Scientist: The target is a transcriptional regulator from Candidatus Bathyarchaeota, or possibly one domain of it.

Target sequence: MVRRSVLDAVNHELRLIRYRLDDIEKTLNIFTPKPVAVQDTALLQLPDHLRCSYLMVASKGECDAVAVSNQTGRCRAIESNYLNQLSRMGWLLKRREGRRVLFRLAPH

Starting binder: SIEEFLRRNEELSDETMEKFFEAFLESVSEEKKEEIKSLYRETVEAVKKQGIKGLREFGQMFADNLGDEFGDDDEDVQELYRIINS

This is the structural model for those sequences.
């Protein structure tokens, strides 16, 4: 014969497990957006040095070659070249602001 | 011409870079020369640090720096890109 207090404890634990599972599902939905677009597959095909520069722009938002250089440790001239290559490939958009050249992610 | 030079020289050396630069520098306006010299020096440093071996890669990097400084629509920048991409 099962005591009422044991049943109450079991039900309580099952309810907590259900709440925890619901929280996990909500968290997974936040971290599992819809399938990665073809662009992300193409990103894996980029040479490592170009992918590095692209990801720096993605992380920092719109920035210039100096900002990317400071993060990568590669010199400004190298990063300028990589960012311009990415722009010609359609991965970045380039604009001029006075004497500064800025790069941002191209829309999907 | 720069076009013929790129076609003949596939490997990068200090002499090759200097010949390429001297030929280009003679074709540009006087007002640009000091800035172009600065961009050349910066590009050479980058090439040495990164171990770039090809003259075409050097030329592309140099043209990108010029475009960043003078604008992509600049006549000297446009001609340099045309030669490099031909």
């Amino acid at each position: 014969m099962v005591r009422r207090s044991v049943l109450d404890a079991v039900n309580h634990e099952l309810r907590l497990i259900r709440y925890r599972l619901d929280d996990i599902e909500k968290t997974l939905n936040i971290f599992t957006p819809k399938p990665v677009a073809v662009q992300d597959t193409a990103l894996l095909q980029l040479p490592d040095h170009l992918r590095c520069s692209y990801l720096m722009v993605a992380s920092k938002g719109e920035c210039d070659a100096v900002a990317v250089s400071n993060q990568t440790g590669r010199c400004r001239a190298i990063e300028s070249n990589y960012l311009n290559q990415l722009s010609r490939m359609g991965w970045l958009l380039k604009r001029r602001e006075g004497r500064r050249v800025l790069f941002r992610l191209a829309p999907h | 011409s720069i076009e013929e030079f790129l076609r003949r020289n596939e490997e990068l050396s200090d002499e090759t870079m200097e010949k390429f630069f001297e030929a280009f520098l003679e074709s540009v306006s006087e007002e640009k020369k000091e800035e172009i010299k600065s961009l050349y020096r910066e590009t050479v440093e980058a090439v040495k640090k990164q171990g770039i071996k090809g003259l075409r890669e050097f030329g592309q990097m140099f043209a990108d720096n010029l475009g960043d400084e003078f604008g992509d629509d600049d006549e000297d920048v446009q001609e340099l890109y045309r030669i490099i991409n031909s």

All structures and changes in binding here are predictions, not measurements.

If the E42T, Q60A variant were made, would it lose grip on the target?

Colleague: Yes, its predicted grip loosens sharply, and no reliable pose emerges. In the starting binder, E42 in helix 3 forms a salt bridge with target R76 and packs on A77, while Q60 in helix 4 only grazes target N81 and R88. Threonine is short and neutral, so losing the bridge is the likelier cause, though the substitutions aren't separated.

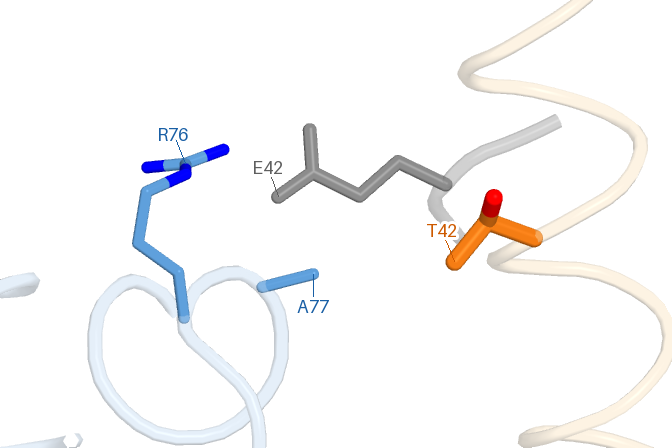
E42T near target R76 and A77, laid onto the earlier pose, with the old side chain gray, the new one orange and target residues blue. Only one of the repeated predictions is pictured each time, with dashes for its possible hydrogen bonds; the text counts only contacts that most of the models share.

Scientist: Is D14P with Q60L harmful or helpful?

Colleague: Helpful, apparently: predicted binding improves, and this becomes the working design. Binder L60 packs on target R88, which glutamine hardly reached, and leucine may suit the hydrocarbon stem of that arginine. Position 14, in binder helix 2, has no lasting target contact before or after, but proline could still contribute indirectly.

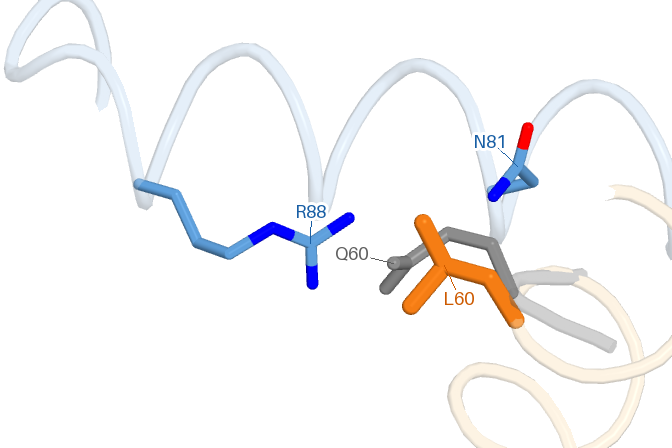
Q60L with target N81 and R88.

Scientist: How do D68S and Y81D affect the thermodynamic favourability of binding?

Colleague: It drops steeply in the prediction, leaving no trustworthy pose. Binder D68, in helix 4, hydrogen-bonds to target S80 and N84, forms a salt bridge with K94, makes a backbone hydrogen bond with R96 and packs on V101. Serine probably lacks the charge and reach to hold that network. Binder Y81 only brushes target R88, although replacing its ring might disturb helix 5.

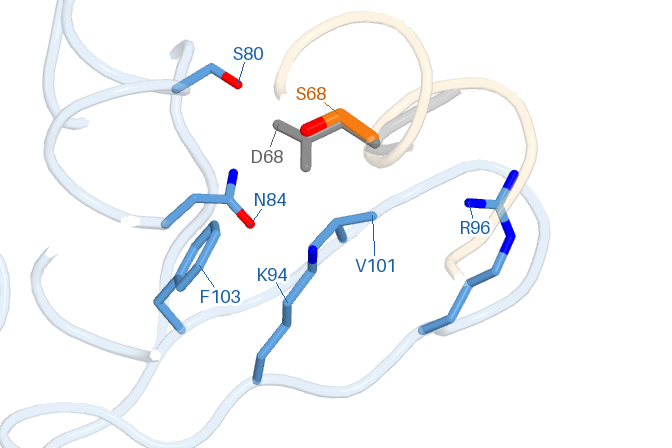
D68S laid onto the earlier pose, with target S80, N84, K94, R96 and V101.

Scientist: Do L60A and E69K make the association less stable?

Colleague: Yes, it is predicted to be far less stable, with no convincing placement. Binder E69, in helix 4, has a salt bridge with target R99 and a backbone hydrogen bond with R96. Lysine would bring positive charge toward both arginines, while alanine would give up the packing of binder L60 on target R88.

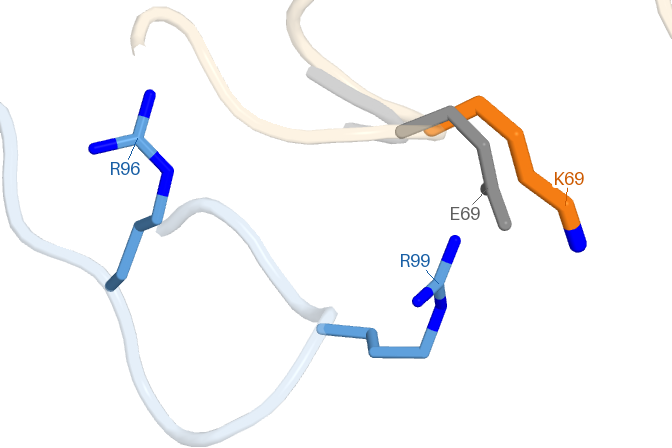
E69K with target R96 and R99.

Scientist: Is the E42F, E69F version a better binder than the working design?

Colleague: No, it's predicted to be much poorer, and its pose is uncertain. Aromatic rings can stack against arginine, but here that seems a poor substitute for the binder's salt bridges to target R76 and R99.

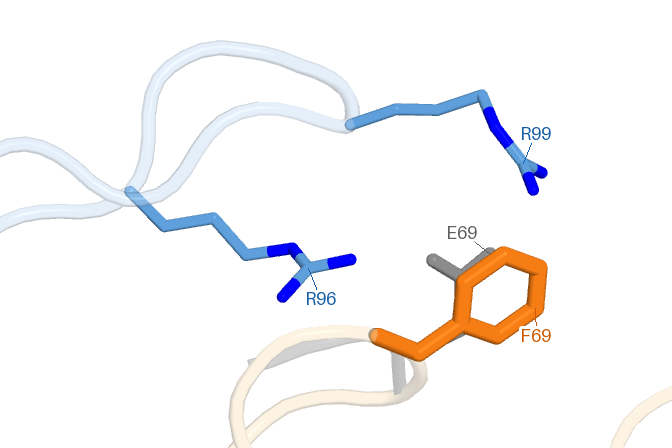
E69F laid onto the earlier pose, with target R96 and R99.

Scientist: Would G67E with D68I loosen the binder's grip?

Colleague: Yes, the modelled grip weakens greatly, and no dependable complex forms. Isoleucine cannot reproduce the side-chain bonds of binder D68 to target S80, N84 and K94. Binder G67 just skims target R96, and glutamate there might crowd the site. Its charge evidently doesn't rescue the variant.

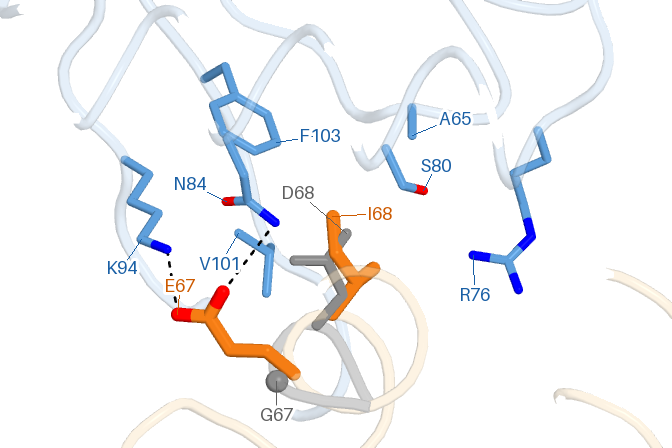
D68I and G67E with target R76, S80, N84, K94 and V101.

Scientist: Do D64E and E69I help or harm?

Colleague: They appear very harmful in the prediction, which settles on no pose. Binder D64, in helix 4, hydrogen-bonds to target N81, packs on N81 and N84, and forms a salt bridge with R88. Glutamate keeps the charge but may overreach. Since isoleucine also removes the binder's charge partner for target R99, length alone can't be blamed.

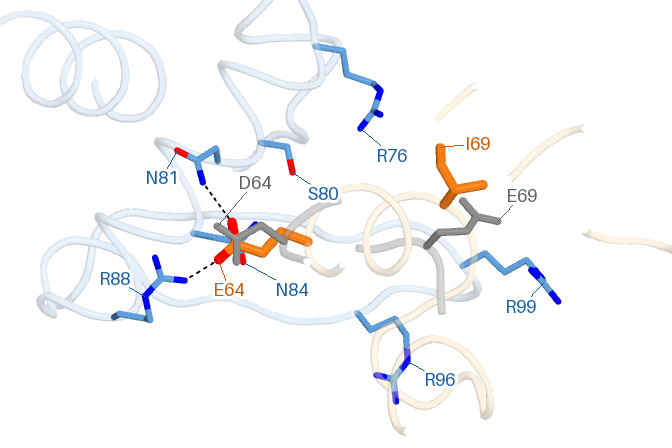
D64E and E69I with target N81, N84, R88, R96 and R99.

Scientist: What happens to the favourability of binding with M61A and Y81R?

Colleague: The computed favourability goes far down, with no credible pose. Binder M61, in helix 4, rests on target N81, and alanine may leave a gap there. Arginine at binder position 81 would also put positive charge near target R88.

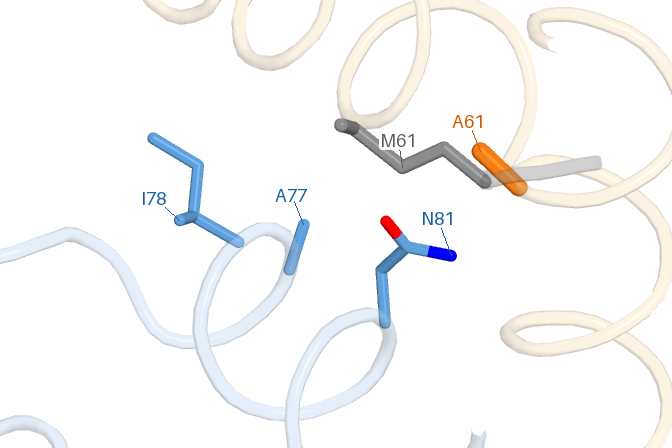
M61A with target A77, I78 and N81.

Scientist: Is the complex less stable with E42D and L60Y?

Colleague: Yes, predicted stability falls a long way, and the binder's position is unresolved. Aspartate keeps the charge of binder E42 but may fall short of target R76. Tyrosine may be too bulky where binder L60 meets target R88. Either could be responsible.

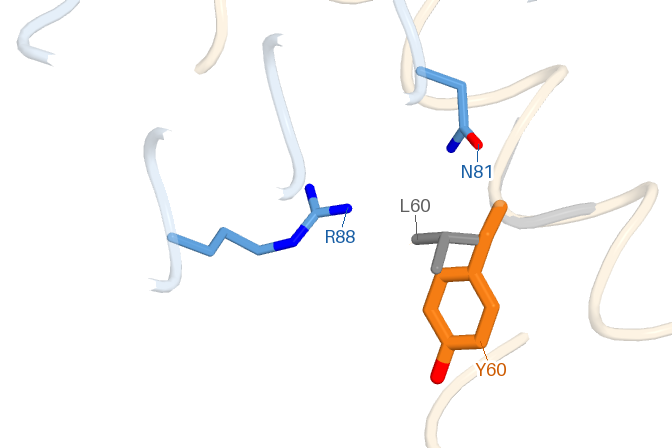
L60Y laid onto the earlier pose, with target N81 and R88.

Scientist: Does the M61Q, F70E version bind better than the working design?

Colleague: No, it's expected to bind far more poorly, and it finds no reliable pose. Glutamine is near methionine in size, but its polar tip may pack less well at target N81. Binder F70 scarcely meets target R96, so charging that helix 4 position might instead upset the binder's own fold.

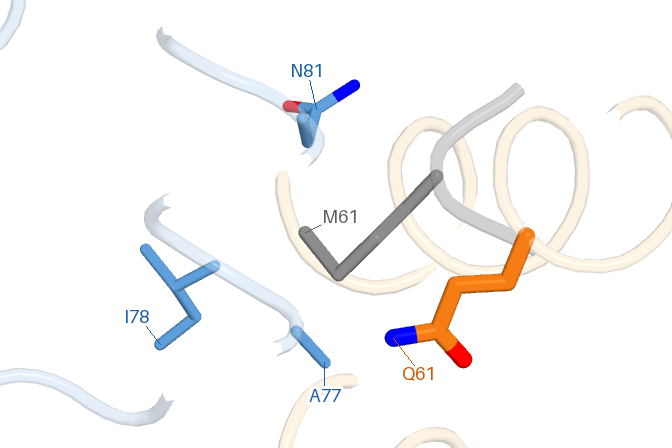
M61Q laid onto the earlier pose, with target A77, I78 and N81.

Scientist: Would a variant with Q50W and D64H lose grip?

Colleague: Yes, its predicted grip is much looser. In binder helix 3, Q50 packs on target I78 and hydrogen-bonds to Y82. Tryptophan keeps I78 and reaches R74, but drops that bond. Binder H64 retains the contacts with target N81 and N84 without the salt bridge to R88. The pose shifts, and binder E35 loses its bridge to target R99. The lost charge pairs may outweigh the added packing.

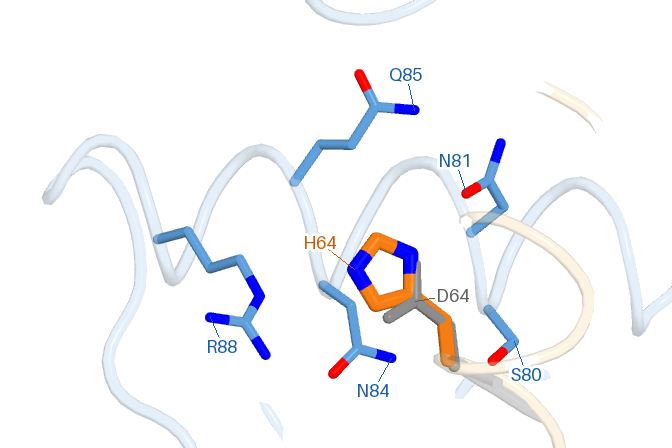
D64H with target N81, N84 and R88.

Scientist: Are A23M and Q50H harmful or helpful?

Colleague: Very helpful, by the prediction, and this is the new working design. Binder H50 gives up the hydrogen bond to target Y82 but packs on R74 and C75 as well as I78. Its compact ring seems to fit where the target's loop meets the helix. Position 23, in binder helix 2, stays off the interface, though methionine may contribute through the fold.

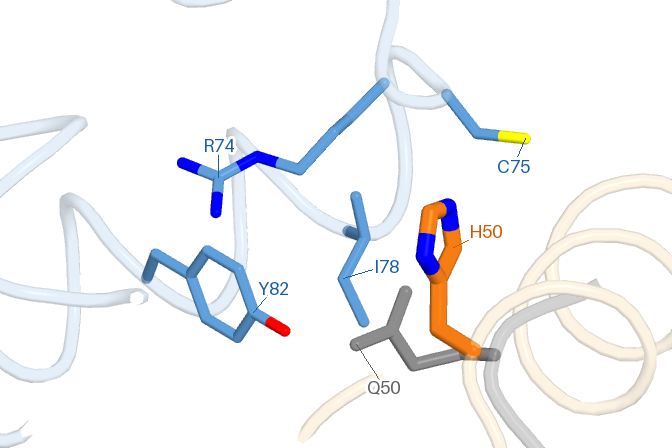
Q50H with target R74, C75, I78 and Y82.

Scientist: How does favourability respond to E35Q and N65A?

Colleague: It goes down heavily in the model. Binder N65, in helix 4, hydrogen-bonds to target R76 and the backbone of A77, and packs on A77. Alanine keeps none of this, and binder Q35 loses the glutamate's faint touch on target R99. Binder G67 also loses a backbone hydrogen bond with target R96, and binder E69 its bridge to target R99, suggesting that asparagine helps seat the helix.

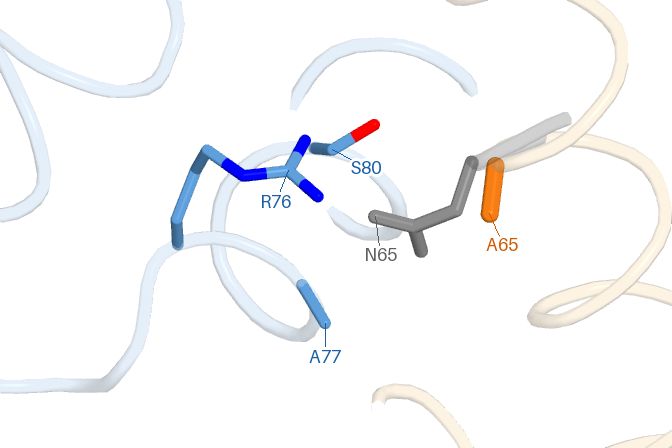
N65A with target R76, A77 and S80.

Scientist: Do K49Q and D64W destabilize the association?

Colleague: Yes, severely, according to a prediction that yields no clear pose. Binder K49, in helix 3, packs on target C75, which the shorter glutamine might miss. Tryptophan at binder position 64 removes the charge facing target R88 and probably crowds N81 and N84.

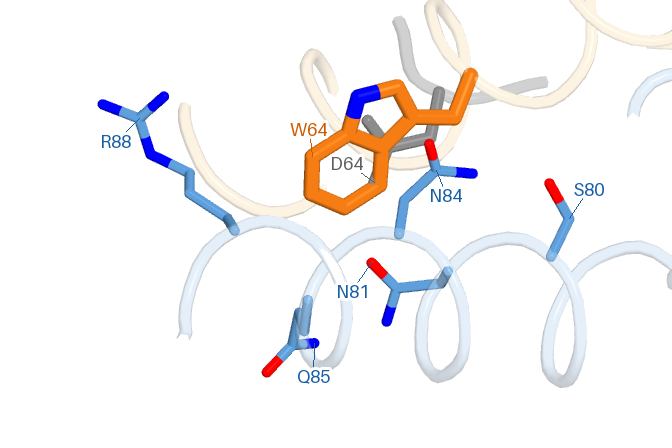
D64W with target N81, N84 and R88.

Scientist: Is the E42I, D72W version the better binder?

Colleague: No, it's modelled as much poorer, with no dependable placement. Binder E42 pairs with target R76, and D72, in a binder loop, with target K94. Hydrophobic side chains can replace neither salt bridge, which plausibly explains the drop.

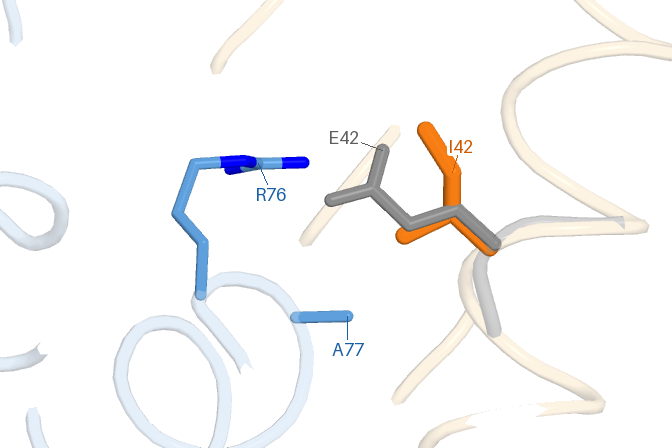
E42I laid onto the earlier pose, with target R76 and A77.

Scientist: With L39A and E69Y, would the grip slip?

Colleague: Yes, it is expected to slip badly. Binder Y69 merely grazes target R96, without the backbone bond or the bridge to R99. In binder helix 3, A39 loses leucine's slight touch on target R76, and E42 comes off target A77. Binder D68 gains a bridge to target R76 but lets go of N84 and V101, while binder D72 gains packing on target K94. The new contacts apparently don't compensate.

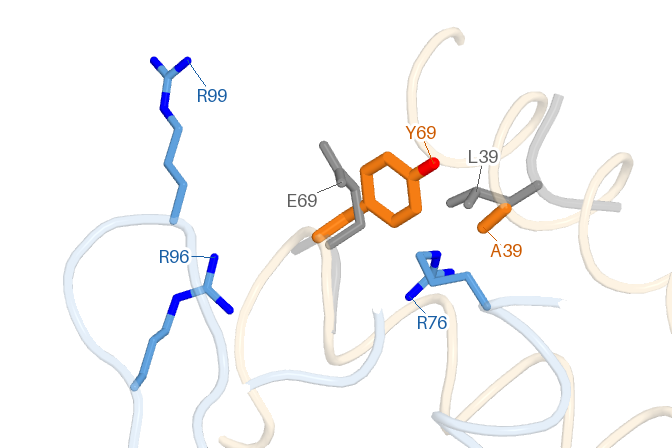
E69Y and L39A with target R76, R96 and R99.

Scientist: Is L60V with D64P helpful or harmful?

Colleague: Strongly harmful, the prediction suggests, and no firm pose appears. Proline removes the groups with which binder D64 bonds to target N81 and R88, and may kink helix 4. Valine at binder position 60 is shorter than leucine and less comfortable in a helix.

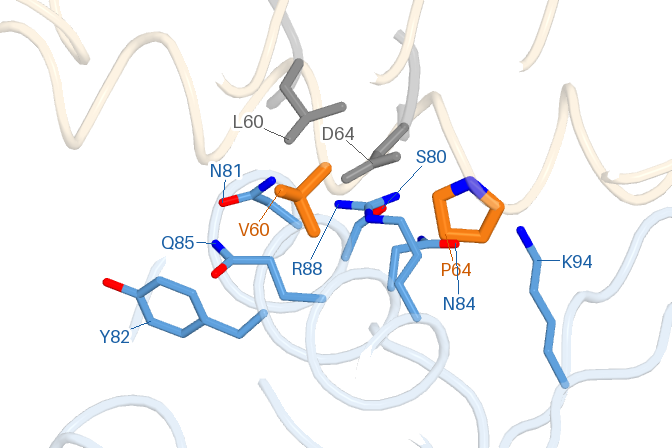
D64P and L60V laid onto the earlier pose, with target N81, N84 and R88.

Scientist: What do R8N and M61I do to the favourability of binding?

Colleague: It goes up in the prediction, so both enter the working design. Binder position 8, in helix 1, stays clear of the target. Binder I61 keeps the packing on target N81 but loses methionine's contact with I78. Packing also lapses between binder E42 and target A77, and between binder L60 and target R88. These contacts don't explain the gain.

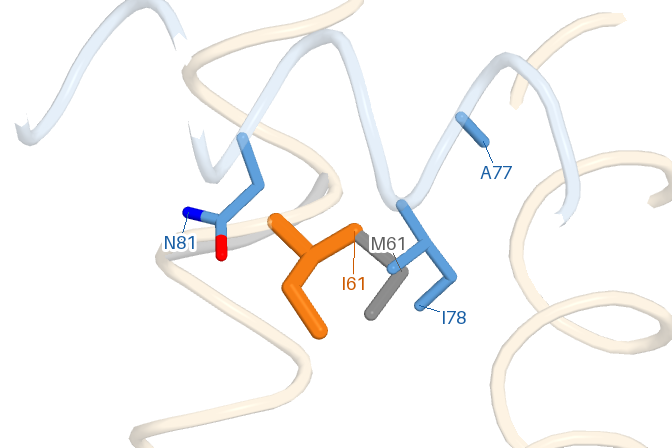
M61I with target A77, I78 and N81, the old binder laid onto the new pose.

Scientist: Do L60M and S86Q make the association less stable?

Colleague: Yes, it's computed to be far less stable. Binder position 60 only skims target N81 and R88 with either side chain, and position 86, at the binder's end, makes no lasting contact. The interface offers no clear reason.

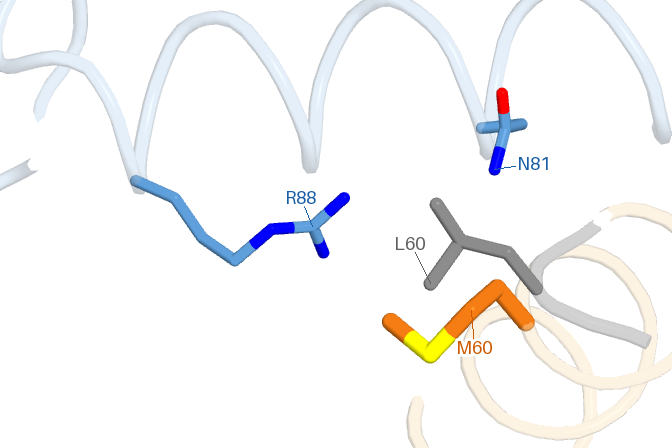
L60M with target N81 and R88.

Scientist: Which design comes out best overall?

Colleague: The one carrying R8N, D14P, A23M, Q50H, Q60L and M61I. It is predicted to bind far better than the start, with a confidently modelled interface.

Its sequence is: SIEEFLRNNEELSPETMEKFFEMFLESVSEEKKEEIKSLYRETVEAVKKHGIKGLREFGLIFADNLGDEFGDDDEDVQELYRIINS

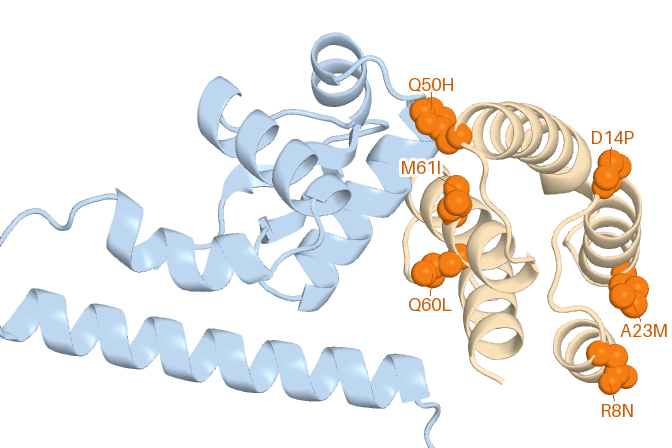
The final complex, with the target pale blue, the binder pale orange and side chains differing from the start as orange spheres.

Scientist: What does this target want from a binder?

Colleague: The predictions favor acidic side chains facing its basic surface. Binder E42 pairs with target R76, D64 with R88, D68 and D72 with K94, and E69 with R99. Short polar groups on binder helix 4 supply hydrogen bonds: D64 to target N81, N65 to R76 and A77, and D68 to S80 and N84.

Around that network, they favor moderate-sized packing groups. Binder A46 and H50 cover target C75 and I78, with the histidine also reaching R74 and hydrogen-bonding to the C75 backbone. Binder I61 rests on target N81, and leucine is preferred at binder position 60 despite its light contact.

They disfavor neutralizing or reversing the acids, replacing them with bulky rings or proline, and trimming binder positions 61 or 65 to alanine. Even exchanges between aspartate and glutamate appear only in poorer variants. Because the substitutions come in pairs, each single-position preference remains an inference.